Mutating a minibinder against a cyanobacterial C1q domain-containing protein

The target was a C1q domain-containing protein from Cyanophyceae.

Target sequence: MALYSDLTIPANIDPTPSNNGAITNVTVGTSSQSLIAANPNRQGFSIFNNSNRIVYLGINSSVSATSNYFARIPANGLYEWTLSSIYRGAIFAIANGTNAICQVLETTP

Starting binder sequence: SEEEEQLAGLYNMTTANLEQLLEVFEQNGGPQRMYDANGKASAAVPTAATIAEILRKKKEKEAEES

Predicted starting complex, target first:
Amino acid sequence: MALYSDLTIPANIDPTPSNNGAITNVTVGTSSQSLIAANPNRQGFSIFNNSNRIVYLGINSSVSATSNYFARIPANGLYEWTLSSIYRGAIFAIANGTNAICQVLETTP
Amino acid sequence: SEEEEQLAGLYNMTTANLEQLLEVFEQNGGPQRMYDANGKASAAVPTAATIAEILRKKKEKEAEES
Repeated sequence: MALYSDLTIPANIDPTPSNNGAITNVTVGTSSQSLIAANPNRQGFSIFNNSNRIVYLGINSSVSATSNYFARIPANGLYEWTLSSIYRGAIFAIANGTNAICQVLETTP
Repeated sequence: SEEEEQLAGLYNMTTANLEQLLEVFEQNGGPQRMYDANGKASAAVPTAATIAEILRKKKEKEAEES
């Protein structure tokens, strides 16, 4: 038996459809940088770490490899925040080495 | 462990920064997913509950020191 402490709201939720998406390649290095600009129309995003680095995600420029990150994307890993109630502010990133190529998908209406 | 590494950044945050992040996660509670190179889902994505617990512990320590 599986118990979910965070059960999704069932069946009757119909998320706003996404009619548009954009994919960008962003090279992340050892200095914090904007990865995804704030976008009030965002309906979801995902980040594919197309590198052998670790990529750290934060909500402001203070993100570092030791502090202020909410997610740590492993080499060739995928992070997504989608469906509903997604964060629409800026996402900042830093990597534990140079040339961490991130493929960013952002969806909008 | 991956869980310990993912949490290390949170443990090093100031109380003020943790409060900001907690507000973000509370206002935006939709699903976050993480997958490694083999497609294995990670349970190590932090939750608002985890952030709140770290914040609570840091506030208790500050109160003891004041």

All structures and changes in binding described here were predicted, not measured.

Under Asn17Gln + Gly29Pro + Ala43Pro, the binder's predicted affinity moved upward. The longer Gln17, in the second helix, rested against the target's Asn68, which Asn17 had only grazed. In the loop after that helix, Pro29 traded a backbone hydrogen bond with the target's Ser85 for packing against it, while Pro43 made no lasting contact. Proline restricts the backbone, so stiffer loops may have helped. This design became the parent.

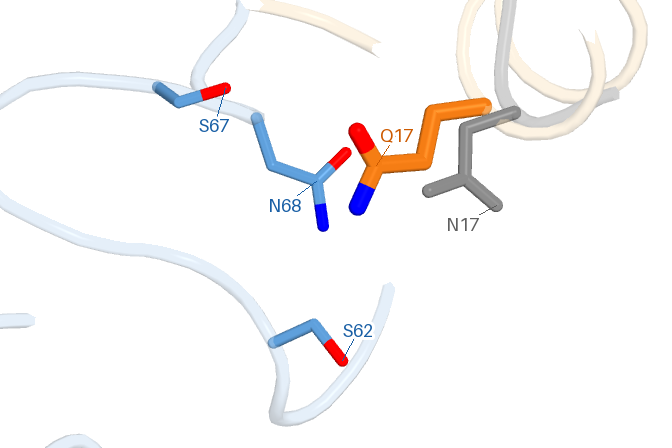
Asn17Gln beside the target's Ser62, Ser67 and Asn68, with the old side chain gray, the new one orange and target residues blue. In every panel, a dashed line is a polar contact in that particular model; some don't hold up in repeat predictions, and the text doesn't count them.

The Leu21Val + Pro31Ala + Ala37Met variant was predicted to engage the target less strongly than the parent did. Leu21, in the second helix, had lain against the target's Ile59 and Phe70, and the shorter valine hardly reached them, a plausible cost. In the loops, Ala31 kept the contact with the target's Leu83, and Met37 the one with its Asn76.

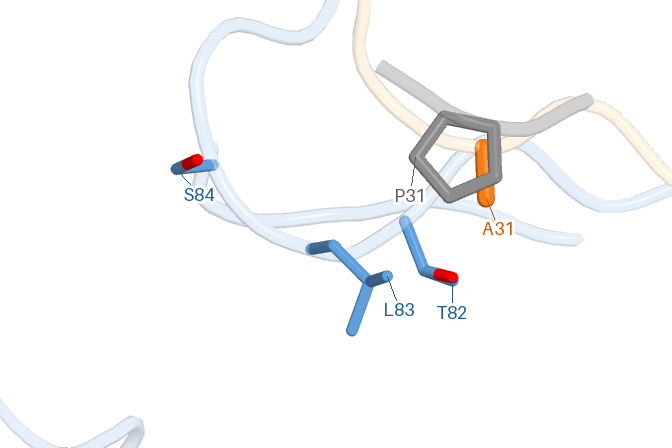
Pro31Ala with the target's Thr82, Leu83 and Ser84.

Glu2Tyr + Asn28Arg + Tyr35Phe appeared to leave predicted affinity far lower. No reliable bound structure emerged, so only the old contacts offered clues. Tyrosine could not replace the salt bridge from Glu2 to the target's Arg72, and arginine brought bulk and charge to where Asn28 had nestled against the target's Trp81, Ile86 and Tyr87.

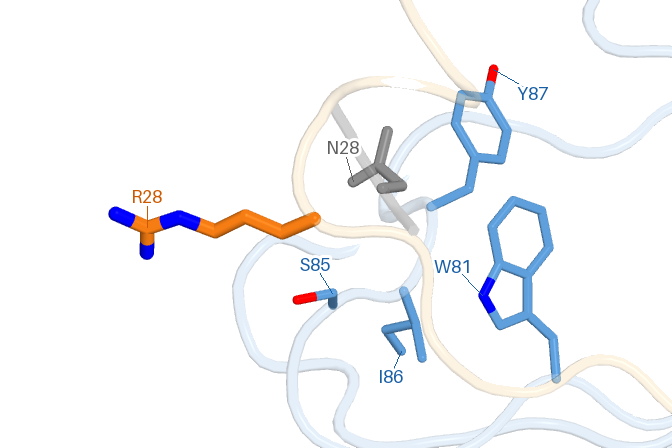
Asn28Arg with the target's Trp81, Ile86 and Tyr87.

The binder bearing Glu5Asn + Ala8Leu + Gln32Asn underperformed the parent in the predictions. Asn5 and Asn32 kept their predecessors' contacts, and Leu8 only brushed the target. However, Glu2 lost its salt bridge to the target's Arg72, and removing the acid at position 5 may also have made the first helix a poorer match for that positive charge.

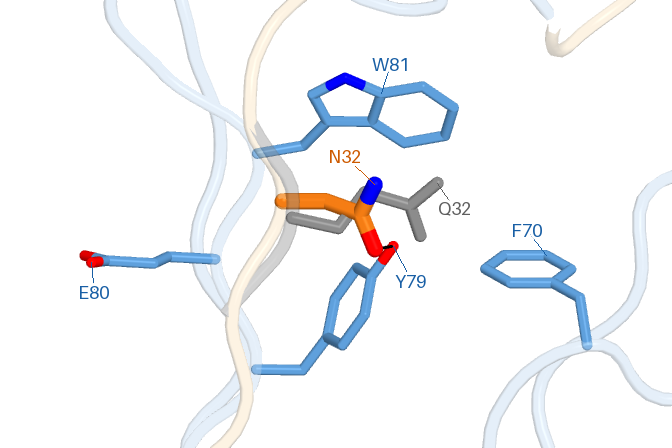
Gln32Asn with the target's Tyr79, Glu80 and Trp81.

With Gly9Ala + Asn28Arg + Gln32Gly + Met34Val, computed affinity fell sharply, and the binder could not be placed with confidence. In the binder's strand, Gln32 had hydrogen-bonded to the target's Tyr79 and leaned on its Trp81, while Met34 had covered the target's Ala71 to Pro74 and Tyr79. Glycine and valine would offer much less to that surface.

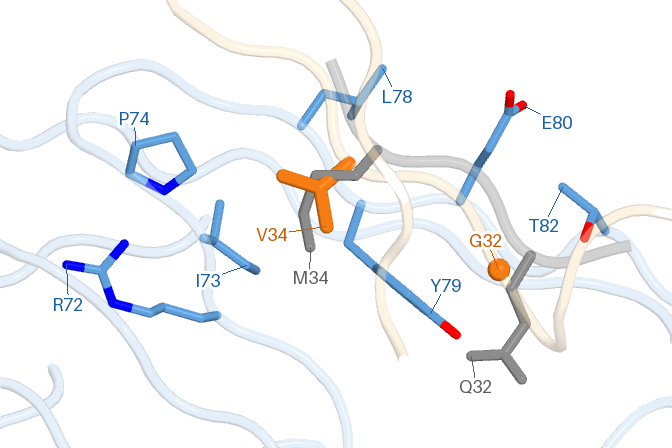
Met34Val and Gln32Gly with the target's Arg72, Ile73, Pro74 and Tyr79.

The Pro29Gly + Pro31Asp + Gln32Pro variant was expected to bind far less strongly than the parent. Gly29 regained its backbone bond to the target's Ser85, but the charged Asp31 left the target's hydrophobic Leu83. Pro32 lost the hydrogen bond to the target's Tyr79, and proline generally fits strands poorly.

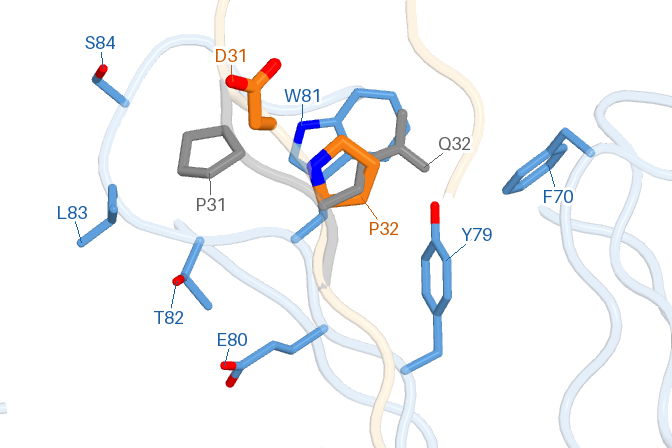
Gln32Pro and Pro31Asp with the target's Tyr79, Trp81 and Leu83.

Phe25Met + Pro29Ala + Pro31Ala seemed to lower modelled affinity greatly. Met25, in the second helix, still touched the target's Phe70 and Trp81, and both alanines made backbone bonds to the target, although Gly30 lost its bond to the target's Trp81. The contacts hardly explained so large a drop; losing an aromatic ring and two rigid prolines might.

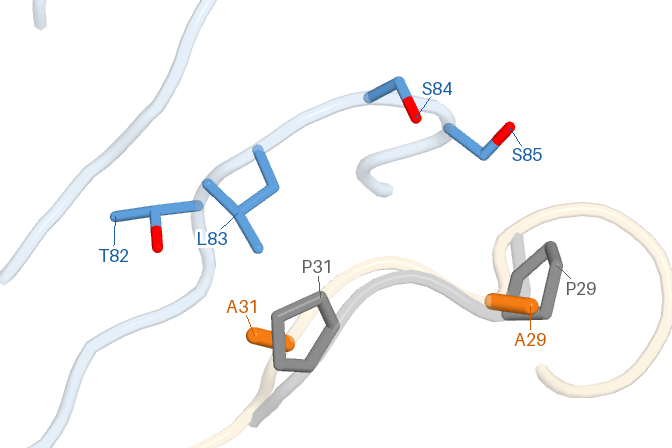
Pro31Ala and Pro29Ala with the target's Thr82, Leu83 and Ser85.

The binder carrying Gln6Met + Gly30Lys + Ala44Gly was predicted to fall far short of the parent. Met6 reached more of the target, and Gly44 gained a backbone bond to its Arg72. Lys30, though, lost glycine's backbone bond with the target's Ser85, and neighbouring Pro29 no longer packed there. A long side chain may have distorted this close-fitting loop.

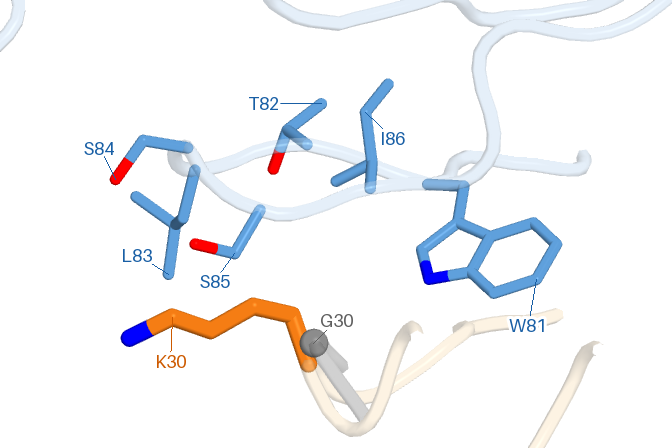
Gly30Lys with the target's Trp81, Ser85 and Ile86.

Under Val24Ile + Asn28Phe + Asp36Asn, predicted affinity moved downward. Ile24 kept valine's contacts with the target's Ile59 and Tyr87, and Asn36 stayed peripheral. The bulky Phe28 touched the target's Ser85 instead of its Trp81, and the binder's Gln20 lost a hydrogen bond to the target's Asn60. Extra hydrophobic bulk apparently did not improve the fit.

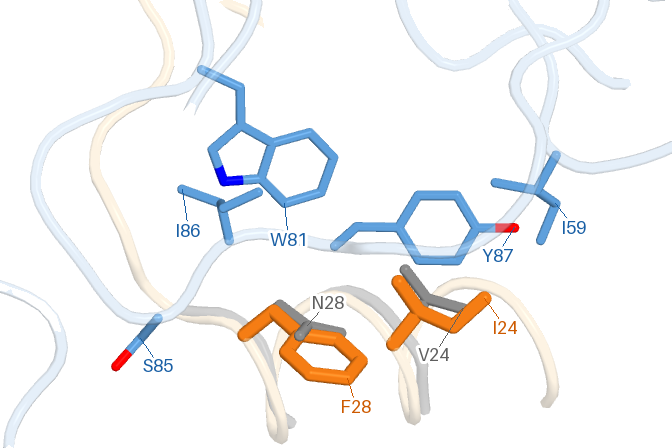
Asn28Phe and Val24Ile with the target's Ile59, Trp81, Ile86 and Tyr87.

The Phe25Leu + Gly30Ser + Ala44Asn variant engaged the target less strongly than the parent in the model. The small Ser30 kept glycine's backbone bonds and added a hydrogen bond to the target's Ser85, while Asn44 stayed clear. But Leu25 reached only the target's Trp81, where phenylalanine had also met its Phe70, and the binder's Leu21 slipped off the target's Ile59. Thinner hydrophobic packing probably outweighed the added bond.

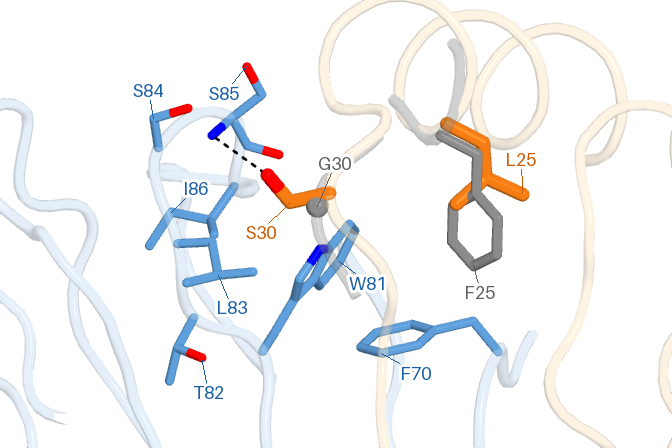
Gly30Ser and Phe25Leu with the target's Phe70, Trp81 and Ser85.

It would seem that Glu2Asp + Gln17Val + Phe25Asp left predicted affinity far lower. No trustworthy complex was obtained. Aspartate at position 25 would press a charge against the target's aromatic Phe70 and Trp81, a likely penalty. The shorter Asp2 and Val17 might also have struggled to reach the target's Arg72 and Asn68, respectively.

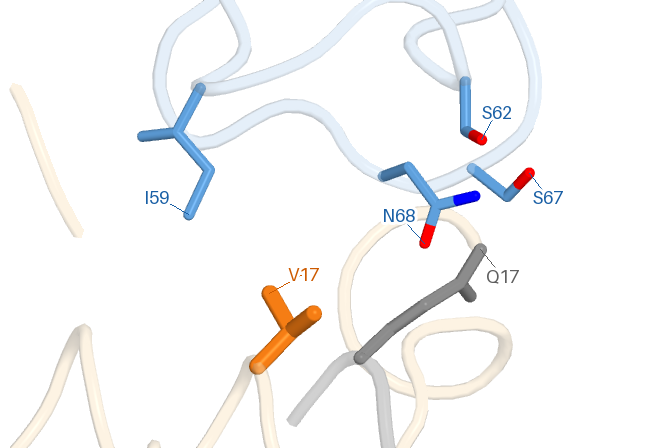
Gln17Val with the target's Ser62, Ser67 and Asn68.

The binder bearing Gly9Arg + Gly30Ile + Gln32Phe + Val45Tyr badly underperformed the parent in the calculations, and its placement was uncertain. Every mutation added bulk. Gly9 had faced the target's loop from Thr66 to Tyr69, and Gly30 had bonded through its backbone to the target's Trp81 and Ser85, so crowding was a reasonable suspect.

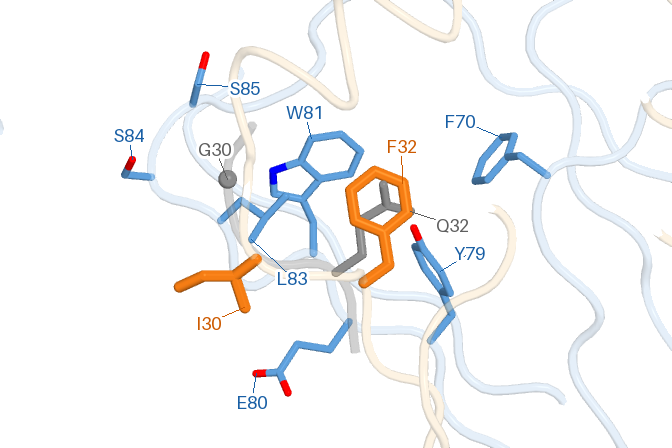
Gln32Phe and Gly30Ile with the target's Tyr79, Trp81 and Ser85.

With Glu5Leu + Gln17Lys + Asn28Thr + Met34Asn, computed affinity declined. Leu5 kept its contacts, but Lys17 only skimmed the target's Asn68, and Thr28 lost the target's Trp81. The polar Asn34 bonded to the backbone of the target's Arg72 while giving up its Ala71, Ile73 and Pro74, suggesting that this patch preferred a hydrophobic partner.

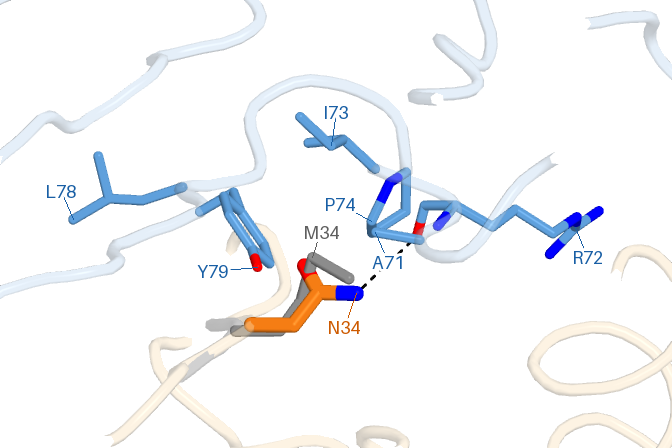
Met34Asn with the target's Arg72, Ile73, Pro74 and Tyr79.

The Ala8Arg + Met34Leu + Val45Leu + Glu64Ala variant was predicted to engage the target more strongly than the parent did. Leu34 held the target's Ile73, Pro74 and Tyr79, while Leu45, in a loop, took over its Ala71 from Met34. Arg8 hydrogen-bonded to the backbone of the target's Ala65. It also sat near the like-charged Arg72, perhaps offset by a new salt bridge from the binder's Glu5. Ala64 lay away from the interface. No single mutation could be credited, and all four went into the new parent.

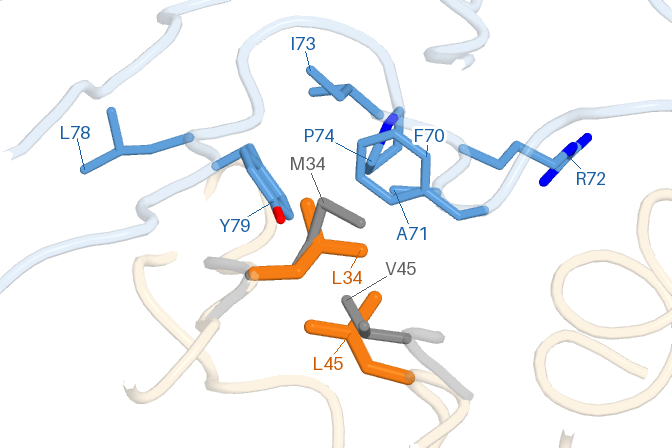
Met34Leu and Val45Leu with the target's Ala71, Ile73, Pro74 and Tyr79.

Phe25Met + Asn28Ser + Pro29Leu + Pro31Val appeared to leave expected affinity much lower. Each new residue kept most of the old contacts, but the binder's Gly30 lost its bond to the target's Trp81, and Leu34 lost the target's Pro74. As before, replacing Phe25 and both prolines cost more than the contacts suggested, possibly through a looser loop.

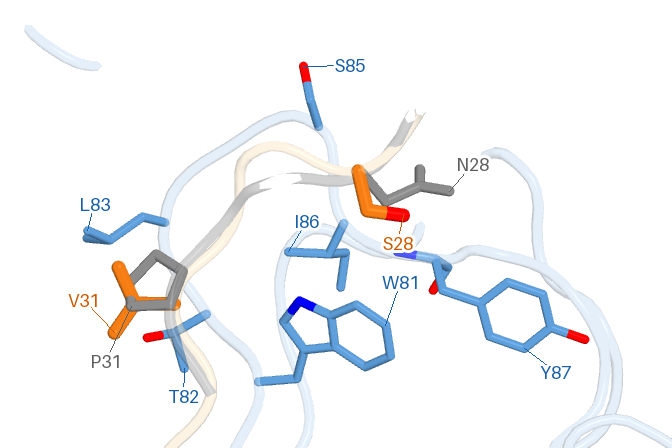
Asn28Ser and Pro31Val with the target's Trp81, Leu83, Ile86 and Tyr87.

The binder bearing Leu10Val + Lys57Arg + Lys61Arg outperformed the parent in the predictions, and these mutations were kept. Val10, in the first helix, only grazed the target's Tyr69 and Phe70, and the arginines in the third helix made no lasting contact. Elsewhere, Gln17 returned to the target's Asn68, and Arg33 and Tyr35 settled against its Glu80. The mutated residues' own contacts did not explain the gain.

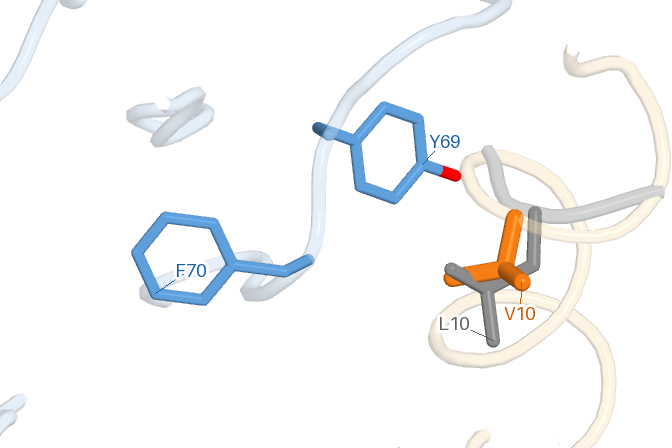
Leu10Val with the target's Tyr69 and Phe70.

That design was the best overall, with a confidently modelled interface and predicted binding far better than at the start.

Final binder sequence: SEEEEQLRGVYNMTTAQLEQLLEVFEQNPGPQRLYDANGKASPALPTAATIAEILRRKKEREAAES

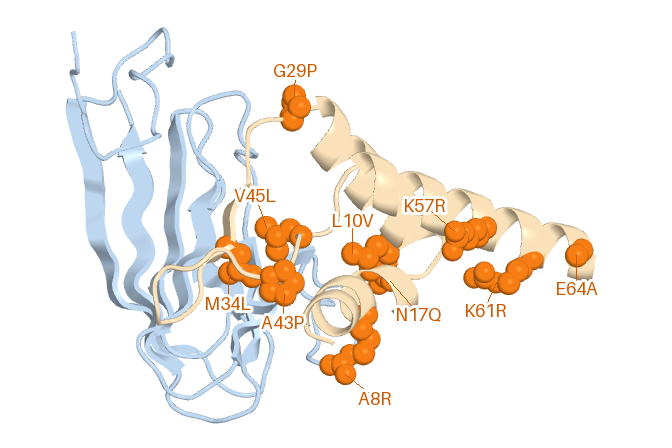
The final complex, with the target pale blue, the binder pale orange and the side chains that differ from the start as orange spheres.

Since mutations always came in groups, preferences at single positions remained inferences. The predictions favored hydrophobic cover: the binder's Leu21, Val24 and aromatic Phe25 over the target's Ile59, Phe70, Trp81 and Tyr87, and leucines at 34 and 45 over its Ala71, Ile73, Pro74 and Tyr79. They favored a binder strand whose Arg33 and Tyr35 paired backbone to backbone with the target's Glu80 and Leu78, with Gln32 hydrogen-bonding to its Tyr79. Leading into that strand, the preferred loop was Asn28, Pro29, Gly30 and Pro31, running along the target's Thr82 to Tyr87. In the first helix, glutamates at 2 and 5 suited the target's Arg72, and Gly9 allowed close backbone contact with its Asn68 and Tyr69.

The predictions argued against large side chains at binder positions 9, 28 and 30, shorter or polar ones at 21 and 34, and replacing Phe25, Gln32 or the prolines at 29 and 31.